# A nanobody against the helical face of Sphaerochaeta PII

The binder, a nanobody, covers two helices of the nitrogen regulatory protein PII from Sphaerochaeta, along with the loop residue just past each. The surface mixes charged and polar side chains with a small nonpolar patch. Everything said here about structure and binding is inferred from computed models, and none of it has been measured.

Target sequence: MKKLEIIVSQAIDEDFLHDCKVLRVAQHYTKAVGVLGSGHSVPKMGDEIWPQLNNHYMIVVEDEEMEAIKRIVDNLRKTYPNEGIACFVSSVEAL

Starting nanobody: DVQLVESGGGLVQPGGSLRLSCAASESSFSGHLMAWYRQGPGEQRELVAVIASDGVTYYADSVKGRFTISRDNAKNMVYLLMSNLRPEDTAVYYCNRLSRGPWGQGTQVTVSS

Backbone model:
């Protein structure tokens, strides 16, 4: 199994969820809303200067579903080059 | 400004075939997941098929095995080959990037005896 950690700008969060629903992937996830982040794009600090925030998804999937989610992430990066979306993959076992 | 142009629709008998075409601008096409949607009379727009830039495809259950989506990356074209058409396939068909407006005018497909 693979664990996906996805950090997405709140500005494109609805697009991420919509694309997952359309391709019928990532239907079971854990989501933390309104997380702060500093990365390669404009900071997301939730304040007067940097009012935007990120959301954080944790999703455990098999390889075929992971490939579809990766395509969604790559497509969103291309569609919204000024918004942040990151995806980190690790191997996991469920106990 | 419209960056997507759908064509190839028409009137066809049940069991017939049609091929739809979508001409896209490079900015709407290159590297994107491309999709066909359709909207029947009084219905909500629904996904028909998706094709990734590497050629991997996804289909709605209602059309799997009958429709084939394809793309020509050199020409910025997306196609939908529809076979064994049924009256229920009657709709305006739209091409777009996955889940993104704006929409083109679409192309009407009518399946009627």
């Amino acid at each position: 199994m693979k664990k996906l950690e996805i950090i997405v700008s709140q500005a494109i969060d609805e697009d991420f969820l919509h694309d997952c629903k359309v391709l019928r992937v990532a239907q079971h996830y854990t989501k933390a809303v309104g997380v702060l982040g500093s990365g390669h794009s404009v900071p997301k600090m939730g304040d007067e200067i940097w009012p935007q925030l990120n959301n954080h998804y944790m999703i455990v999937v098999e390889d075929e579903e992971m490939e579809a989610i990766k395509r969604i992430v790559d497509n969103l990066r291309k569609t919204y080059p000024n918004e942040g979306i990151a995806c980190f993959v690790s191997s996991v076992e469920a106990l | 400004d419209v960056q997507l142009v759908e064509s190839g629709g028409g009137l066809v008998q049940p069991g017939g075939s049609l091929r739809l075409s979508c001409a896209a601008s490079e900015s709407s096409f290159s590297g994107h997941l491309m999709a066909w949607y359709r909207q029947g009379p009084g219905e909500q727009r629904e996904l028909v098929a998706v094709i990734a830039s590497d050629g991997v495809t996804y289909y709605a259950d209602s059309v799997k095995g009958r429709f084939t989506i394809s793309r020509d990356n050199a020409k910025n074209m997306v196609y939908l080959l529809m076979s064994n058409l049924r009256p229920e396939d009657t709709a305006v068909y739209y091409c777009n990037r996955l889940s993104r407006g704006p929409w083109g005018q679409g192309t009407q497909v009518t399946v009627s005896s």

Residues are numbered sequentially along each chain, not by an antibody scheme. One target helix presents D15, H18, D19, V22 and L23, followed by R24. The other presents E67, A68, R71, N75, K78 and T79, followed by Y80. Every change is in the binder, and each mutant is made from and compared with the reference, the best design so far.

## CDR2 against the R71 helix

We begin with Y58S. This CDR2 tyrosine lies against target L23 and A68 and hydrogen-bonds to R71. There is reason to expect that the change weakens binding. The mutant cannot be placed on the target with confidence, so its contacts are unknown, but serine is probably too short to span the two helices.

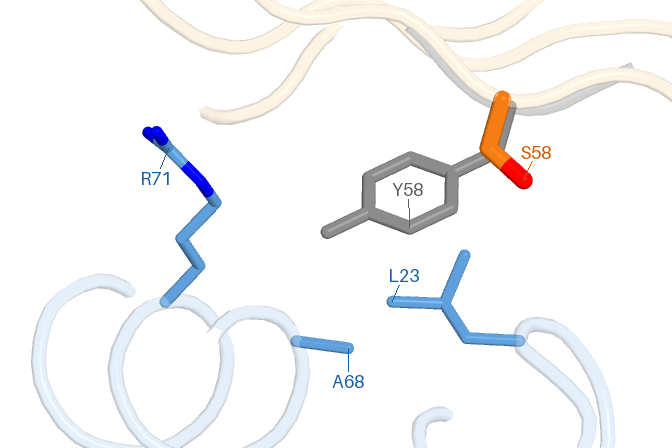
Y58S near target L23, A68 and R71, with the old side chain gray, the new one orange and target residues blue. Here and below, any dashes link polar atoms that lie close in one sampled model; the discussion ignores those that don't recur across predictions.

S30D and V56W come together. S30 in CDR1 only grazes target K78, while V56 in CDR2 rests on R71. Set against the reference, this mutant is predicted to bind tighter, and both changes are kept. D30 still only brushes K78, whereas W56 covers A68 as well as R71, though a few contacts elsewhere lapse. A broad ring along the arginine is a plausible gain, but the pair shares the credit.

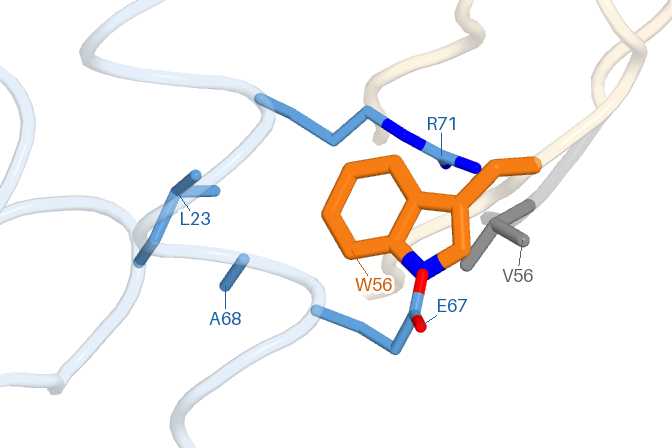
V56W with target L23, E67, A68 and R71.

W56P replaces the ring lying over target A68 and R71. The change is predicted to hurt binding badly. Proline retains only the R71 contact, and probably both covers too little surface and constrains the CDR2 backbone.

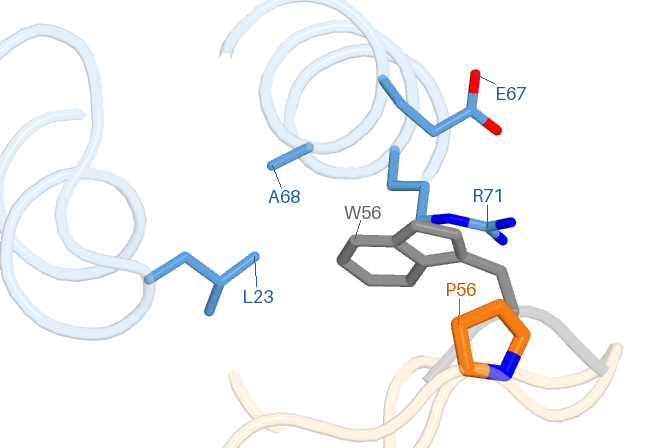
W56P beside target L23, E67, A68 and R71.

## CDR3 and the loops beside it

L98N alters a CDR3 leucine that sits against target D19. The binder with this change is expected to fall far short of the reference. Asparagine finds no lasting contact, and the hydrogen bond from binder H32 to target T79 disappears. Target V22 and L23 are close by, so the site may need a nonpolar side chain despite the aspartate.

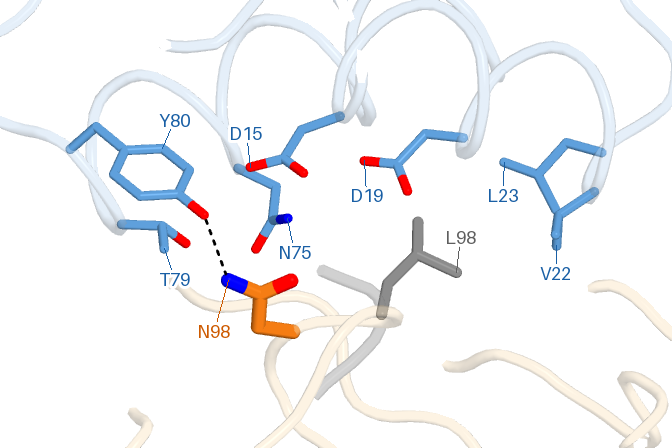
L98N among target D15, D19, V22, L23 and N75.

W56V and S99N remove the ring from target A68 and R71 and replace a CDR3 serine hydrogen-bonded to D19 and N75. We can expect weaker binding from the pair. V56 touches only R71, and N99 bonds to H18 and D19 but lets go of N75. Binder K64 also approaches the like-charged target R24. Either change could be responsible.

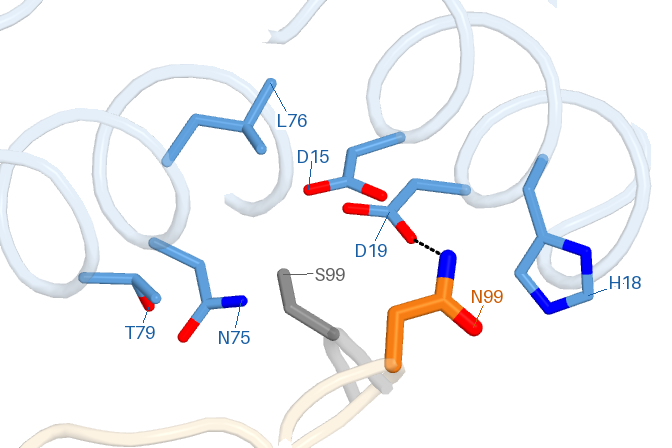
S99N with target H18, D19 and N75.

H32Y is paired with W56I. H32 in CDR1 leans on target K78 and T79 and hydrogen-bonds to the latter, while W56 covers A68 and R71. Relative to the reference, the mutant is computed to bind more weakly. Y32 keeps the packing without the hydrogen bond, and I56 misses A68, although binder Y58 gains a bond to R71. The two effects cannot be separated.

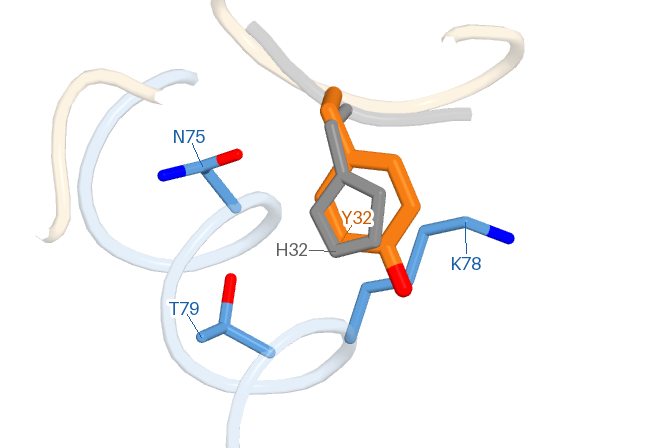
H32Y next to target N75, K78 and T79.

L98I swaps the leucine against target D19 for its isomer. The change is predicted to be roughly neutral, and leucine stays. Isoleucine contacts V22 and L23 instead, which suggests that a nonpolar side chain of this size can serve in either arrangement.

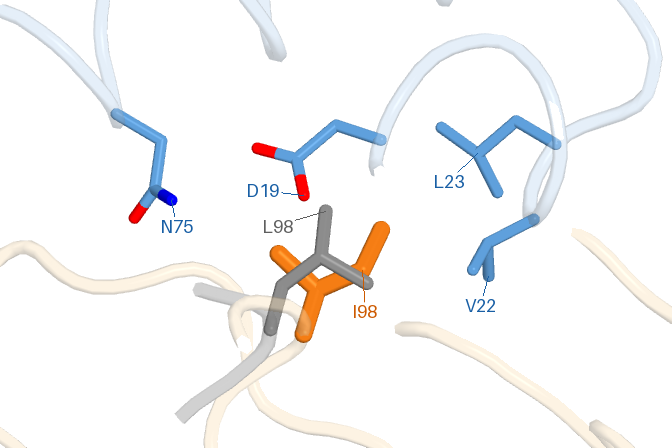
L98I with target D19, V22 and L23.

L98E puts an acid in place of that same leucine beside target D19. In the prediction, this binder badly underperforms the reference. No reliable bound arrangement emerges, but a carboxylate between an aspartate and a nonpolar patch would likely be both repelled and poorly solvated.

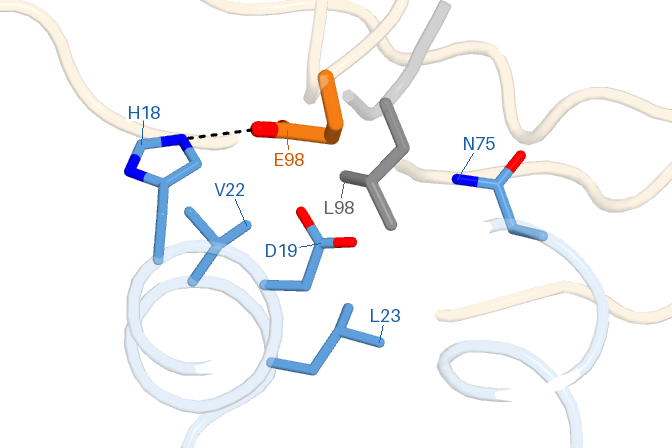
L98E near target D19, V22 and L23.

## Polar contacts and packing along the helices

D30N and D54Y remove acids from the binder: D30 skims target K78, and D54 in CDR2 forms a salt bridge with R71. There are grounds to expect much weaker binding. N30 makes no persistent contact, and Y54 hardly reaches R71. The lost salt bridge is the natural suspect, though it is not tested alone.

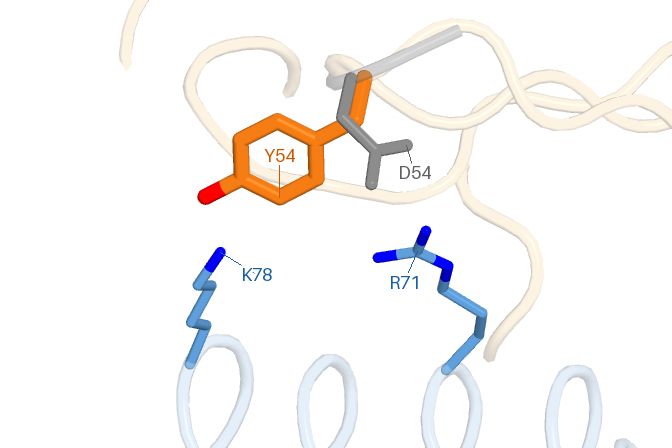
D54Y with target R71 and K78.

S99Q lengthens the residue that hydrogen-bonds to target D19 and N75. Mutant and reference are predicted to bind about equally, so serine remains. Glutamine holds D19 alone, implying that the N75 bond is not essential.

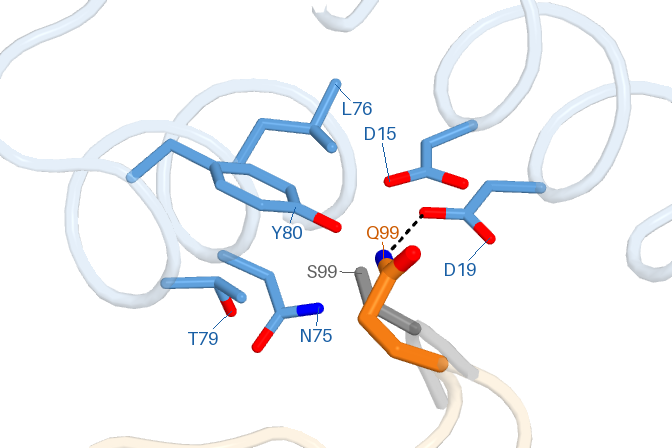
S99Q with target D15, D19 and N75.

W56F puts a smaller aromatic where tryptophan covers target A68 and R71. The change is expected to hurt binding. Phenylalanine touches E67 and R71 but not A68, while binder L98 picks up L23. Every replacement tried at 56 loses A68, so the reach of the larger ring probably matters.

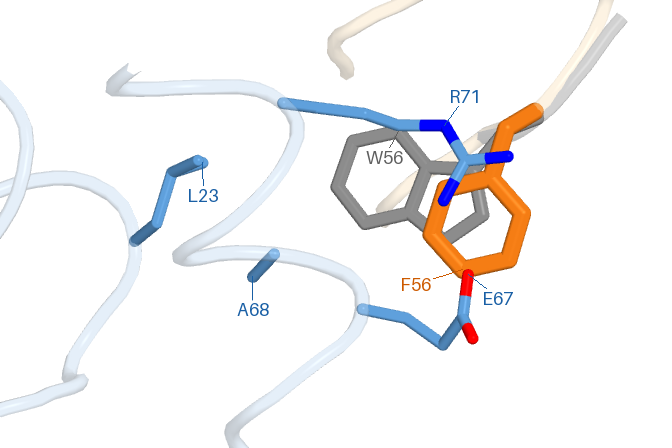
W56F against target E67, A68 and R71.

## The edges of the interface

R100L replaces a CDR3 arginine that is salt-bridged to target D15. This binder is predicted to outbind the reference and takes its place. L100 settles against target H18, as does binder framework residue Y37, and binder S99 gains contact with T79. Packing around the histidine may be worth more than an ion pair that water can compete for.

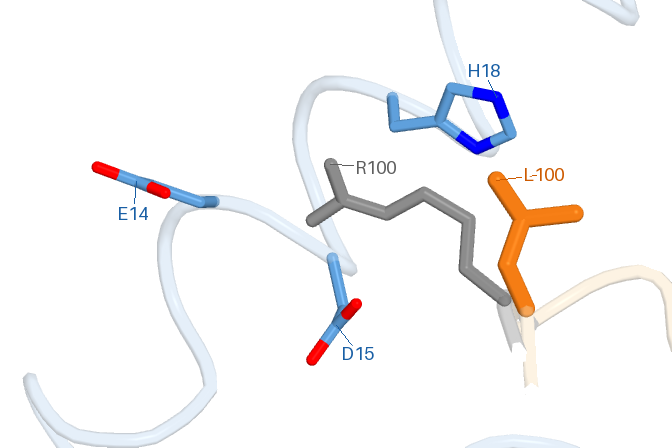
R100L with target E14, D15 and H18.

H32D replaces the histidine that lies on target K78 and T79 and hydrogen-bonds to T79. There is reason to expect stronger binding, and the change is carried forward. D32 only brushes N75 and K78, and binder S99 loses its T79 contact, so the contacts do not explain the gain. A negative charge near K78 may contribute.

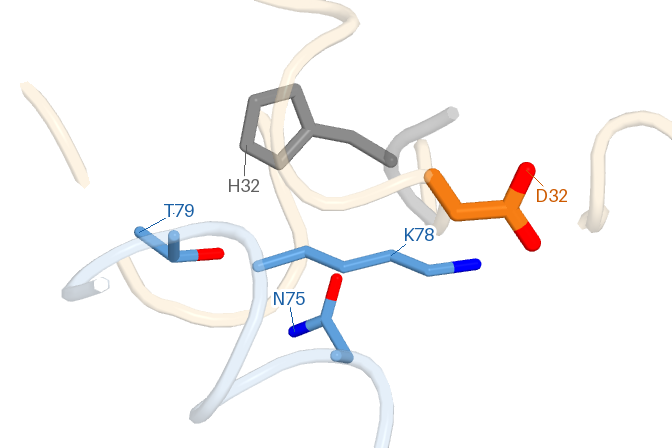
H32D beside target N75, K78 and T79.

## CDR2 and CDR3 across both helices

Y58I and L98F come together. Y58 now lies on target L23 and hydrogen-bonds to its backbone, and L98 rests on D19. Compared with the reference, the mutant is predicted to bind far more weakly. I58 keeps the packing but not the bond, while F98 spreads over D19, V22 and L23. Binder D32 gains bonds to R71 and N75, but the links from binder Y37 to H18, D61 to R24 and S99 to N75 all go. The binder may be seated differently, through either change.

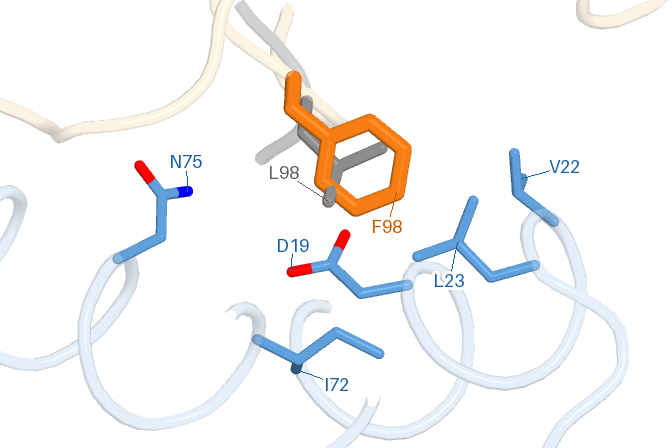
L98F with target D19, V22 and L23.

A52Y enlarges a CDR2 alanine that scarcely meets target R71. The change is computed to hurt binding severely. Tyrosine lies on R71 and hydrogen-bonds to target D74, and binder D32 and W56 gain contacts too. However, binder L33 leaves R71, Y37 leaves H18 and S99 loses N75. The added bulk probably wedges the binder out of its better fit.

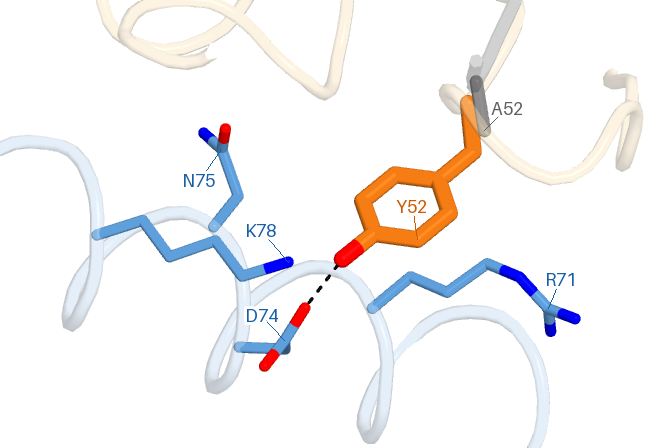
A52Y near target R71, D74, N75 and K78.

L98F returns, now with L100R, replacing the leucines on target D19 and H18 respectively. This binder is expected to underperform the reference. F98 again touches D19, V22 and L23, and R100 recovers the D15 salt bridge, but binder Y37 loses H18 and S99 loses N75. Undoing R100L could account for the decline, so the role of phenylalanine stays uncertain.

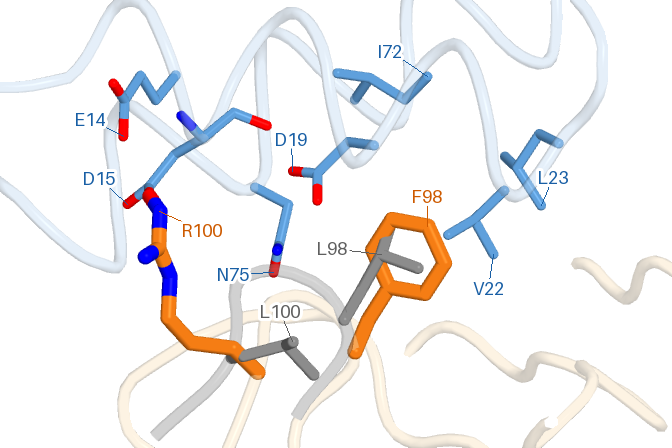
L98F and L100R with target D15, D19, V22 and L23.

D54T and L100H replace the aspartate paired with target R71 and the leucine on H18. We have reason to expect much weaker binding. T54 only grazes R71, and H100 only skims D15 and Y80. Binder W56 reaches L23, but Y37 leaves H18. Support is lost on both helices, and either loss could matter.

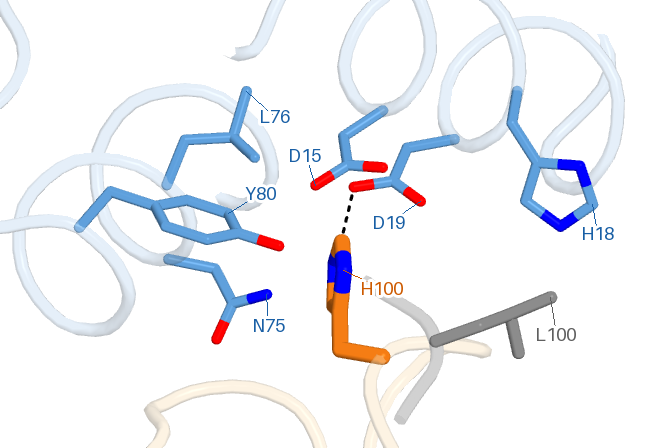
L100H among target D15, H18, D19 and Y80.

L98I and S99T alter the leucine on target D19 and the serine bonded to D19 and N75. Against the reference, the mutant is predicted to bind less tightly. I98 moves onto V22 and L23, and T99 keeps the serine's bonds while adding contact with D15 and Y80. Yet binder Y37 loses H18, and D61 loses R24. Since L98I alone was about neutral in an earlier reference, threonine's extra methyl, or the combination, may disturb the fit.

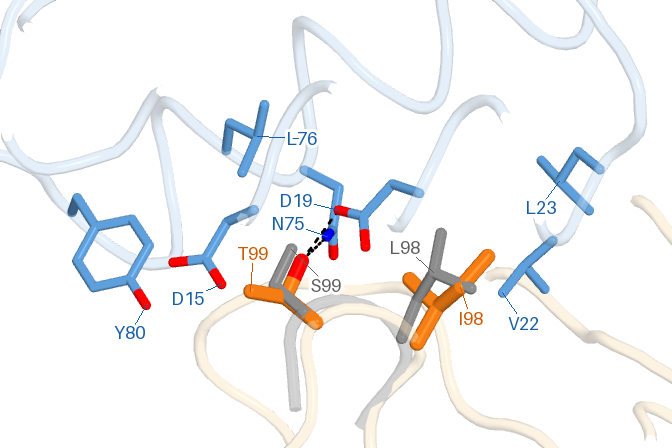
S99T and L98I with target D19, V22, L23, N75 and Y80.

## What this surface wants

The best design carries S30D, H32D, V56W and R100L. It is predicted to bind far better than the start, with a confidently modelled interface.

Its sequence: DVQLVESGGGLVQPGGSLRLSCAASESSFDGDLMAWYRQGPGEQRELVAVIASDGWTYYADSVKGRFTISRDNAKNMVYLLMSNLRPEDTAVYYCNRLSLGPWGQGTQVTVSS

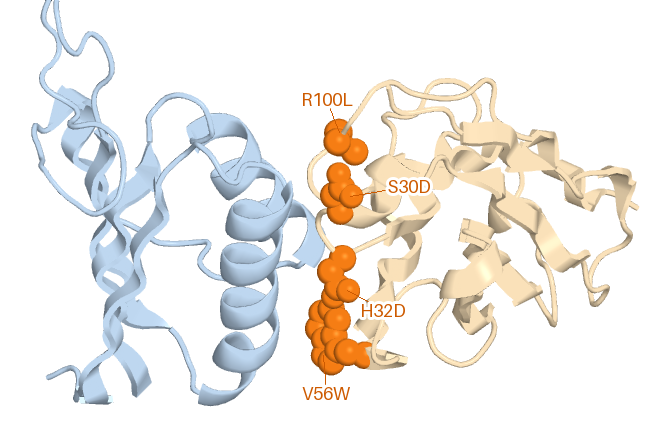
The whole final complex, with the target pale blue, the binder pale orange and side chains that differ from the start as orange spheres.

Along the target's R71 helix, the predictions favor tryptophan at binder position 56, covering E67, A68 and R71, and a small residue at 52. They favor aspartate over histidine at 32 and support keeping D54 paired with R71, though position 54 was only changed in pairs. Binder L33, never varied, contacts R71 and N75.

On the other helix, they favor tyrosine at binder position 58 against L23, leucine or isoleucine at 98, and serine or glutamine at 99 to hydrogen-bond with D19. Leucine is preferred at 100, where it joins binder Y37 against H18. Binder L47, V50 and D61, also unvaried, meet V22, L23 and R24 respectively.

The predictions argue against polar or acidic side chains at 98, smaller ones at 56 or 58, and bulk at 52. New contacts are a poor guide on their own, since several mutants that add them lose the packing around target H18 and are expected to bind less well.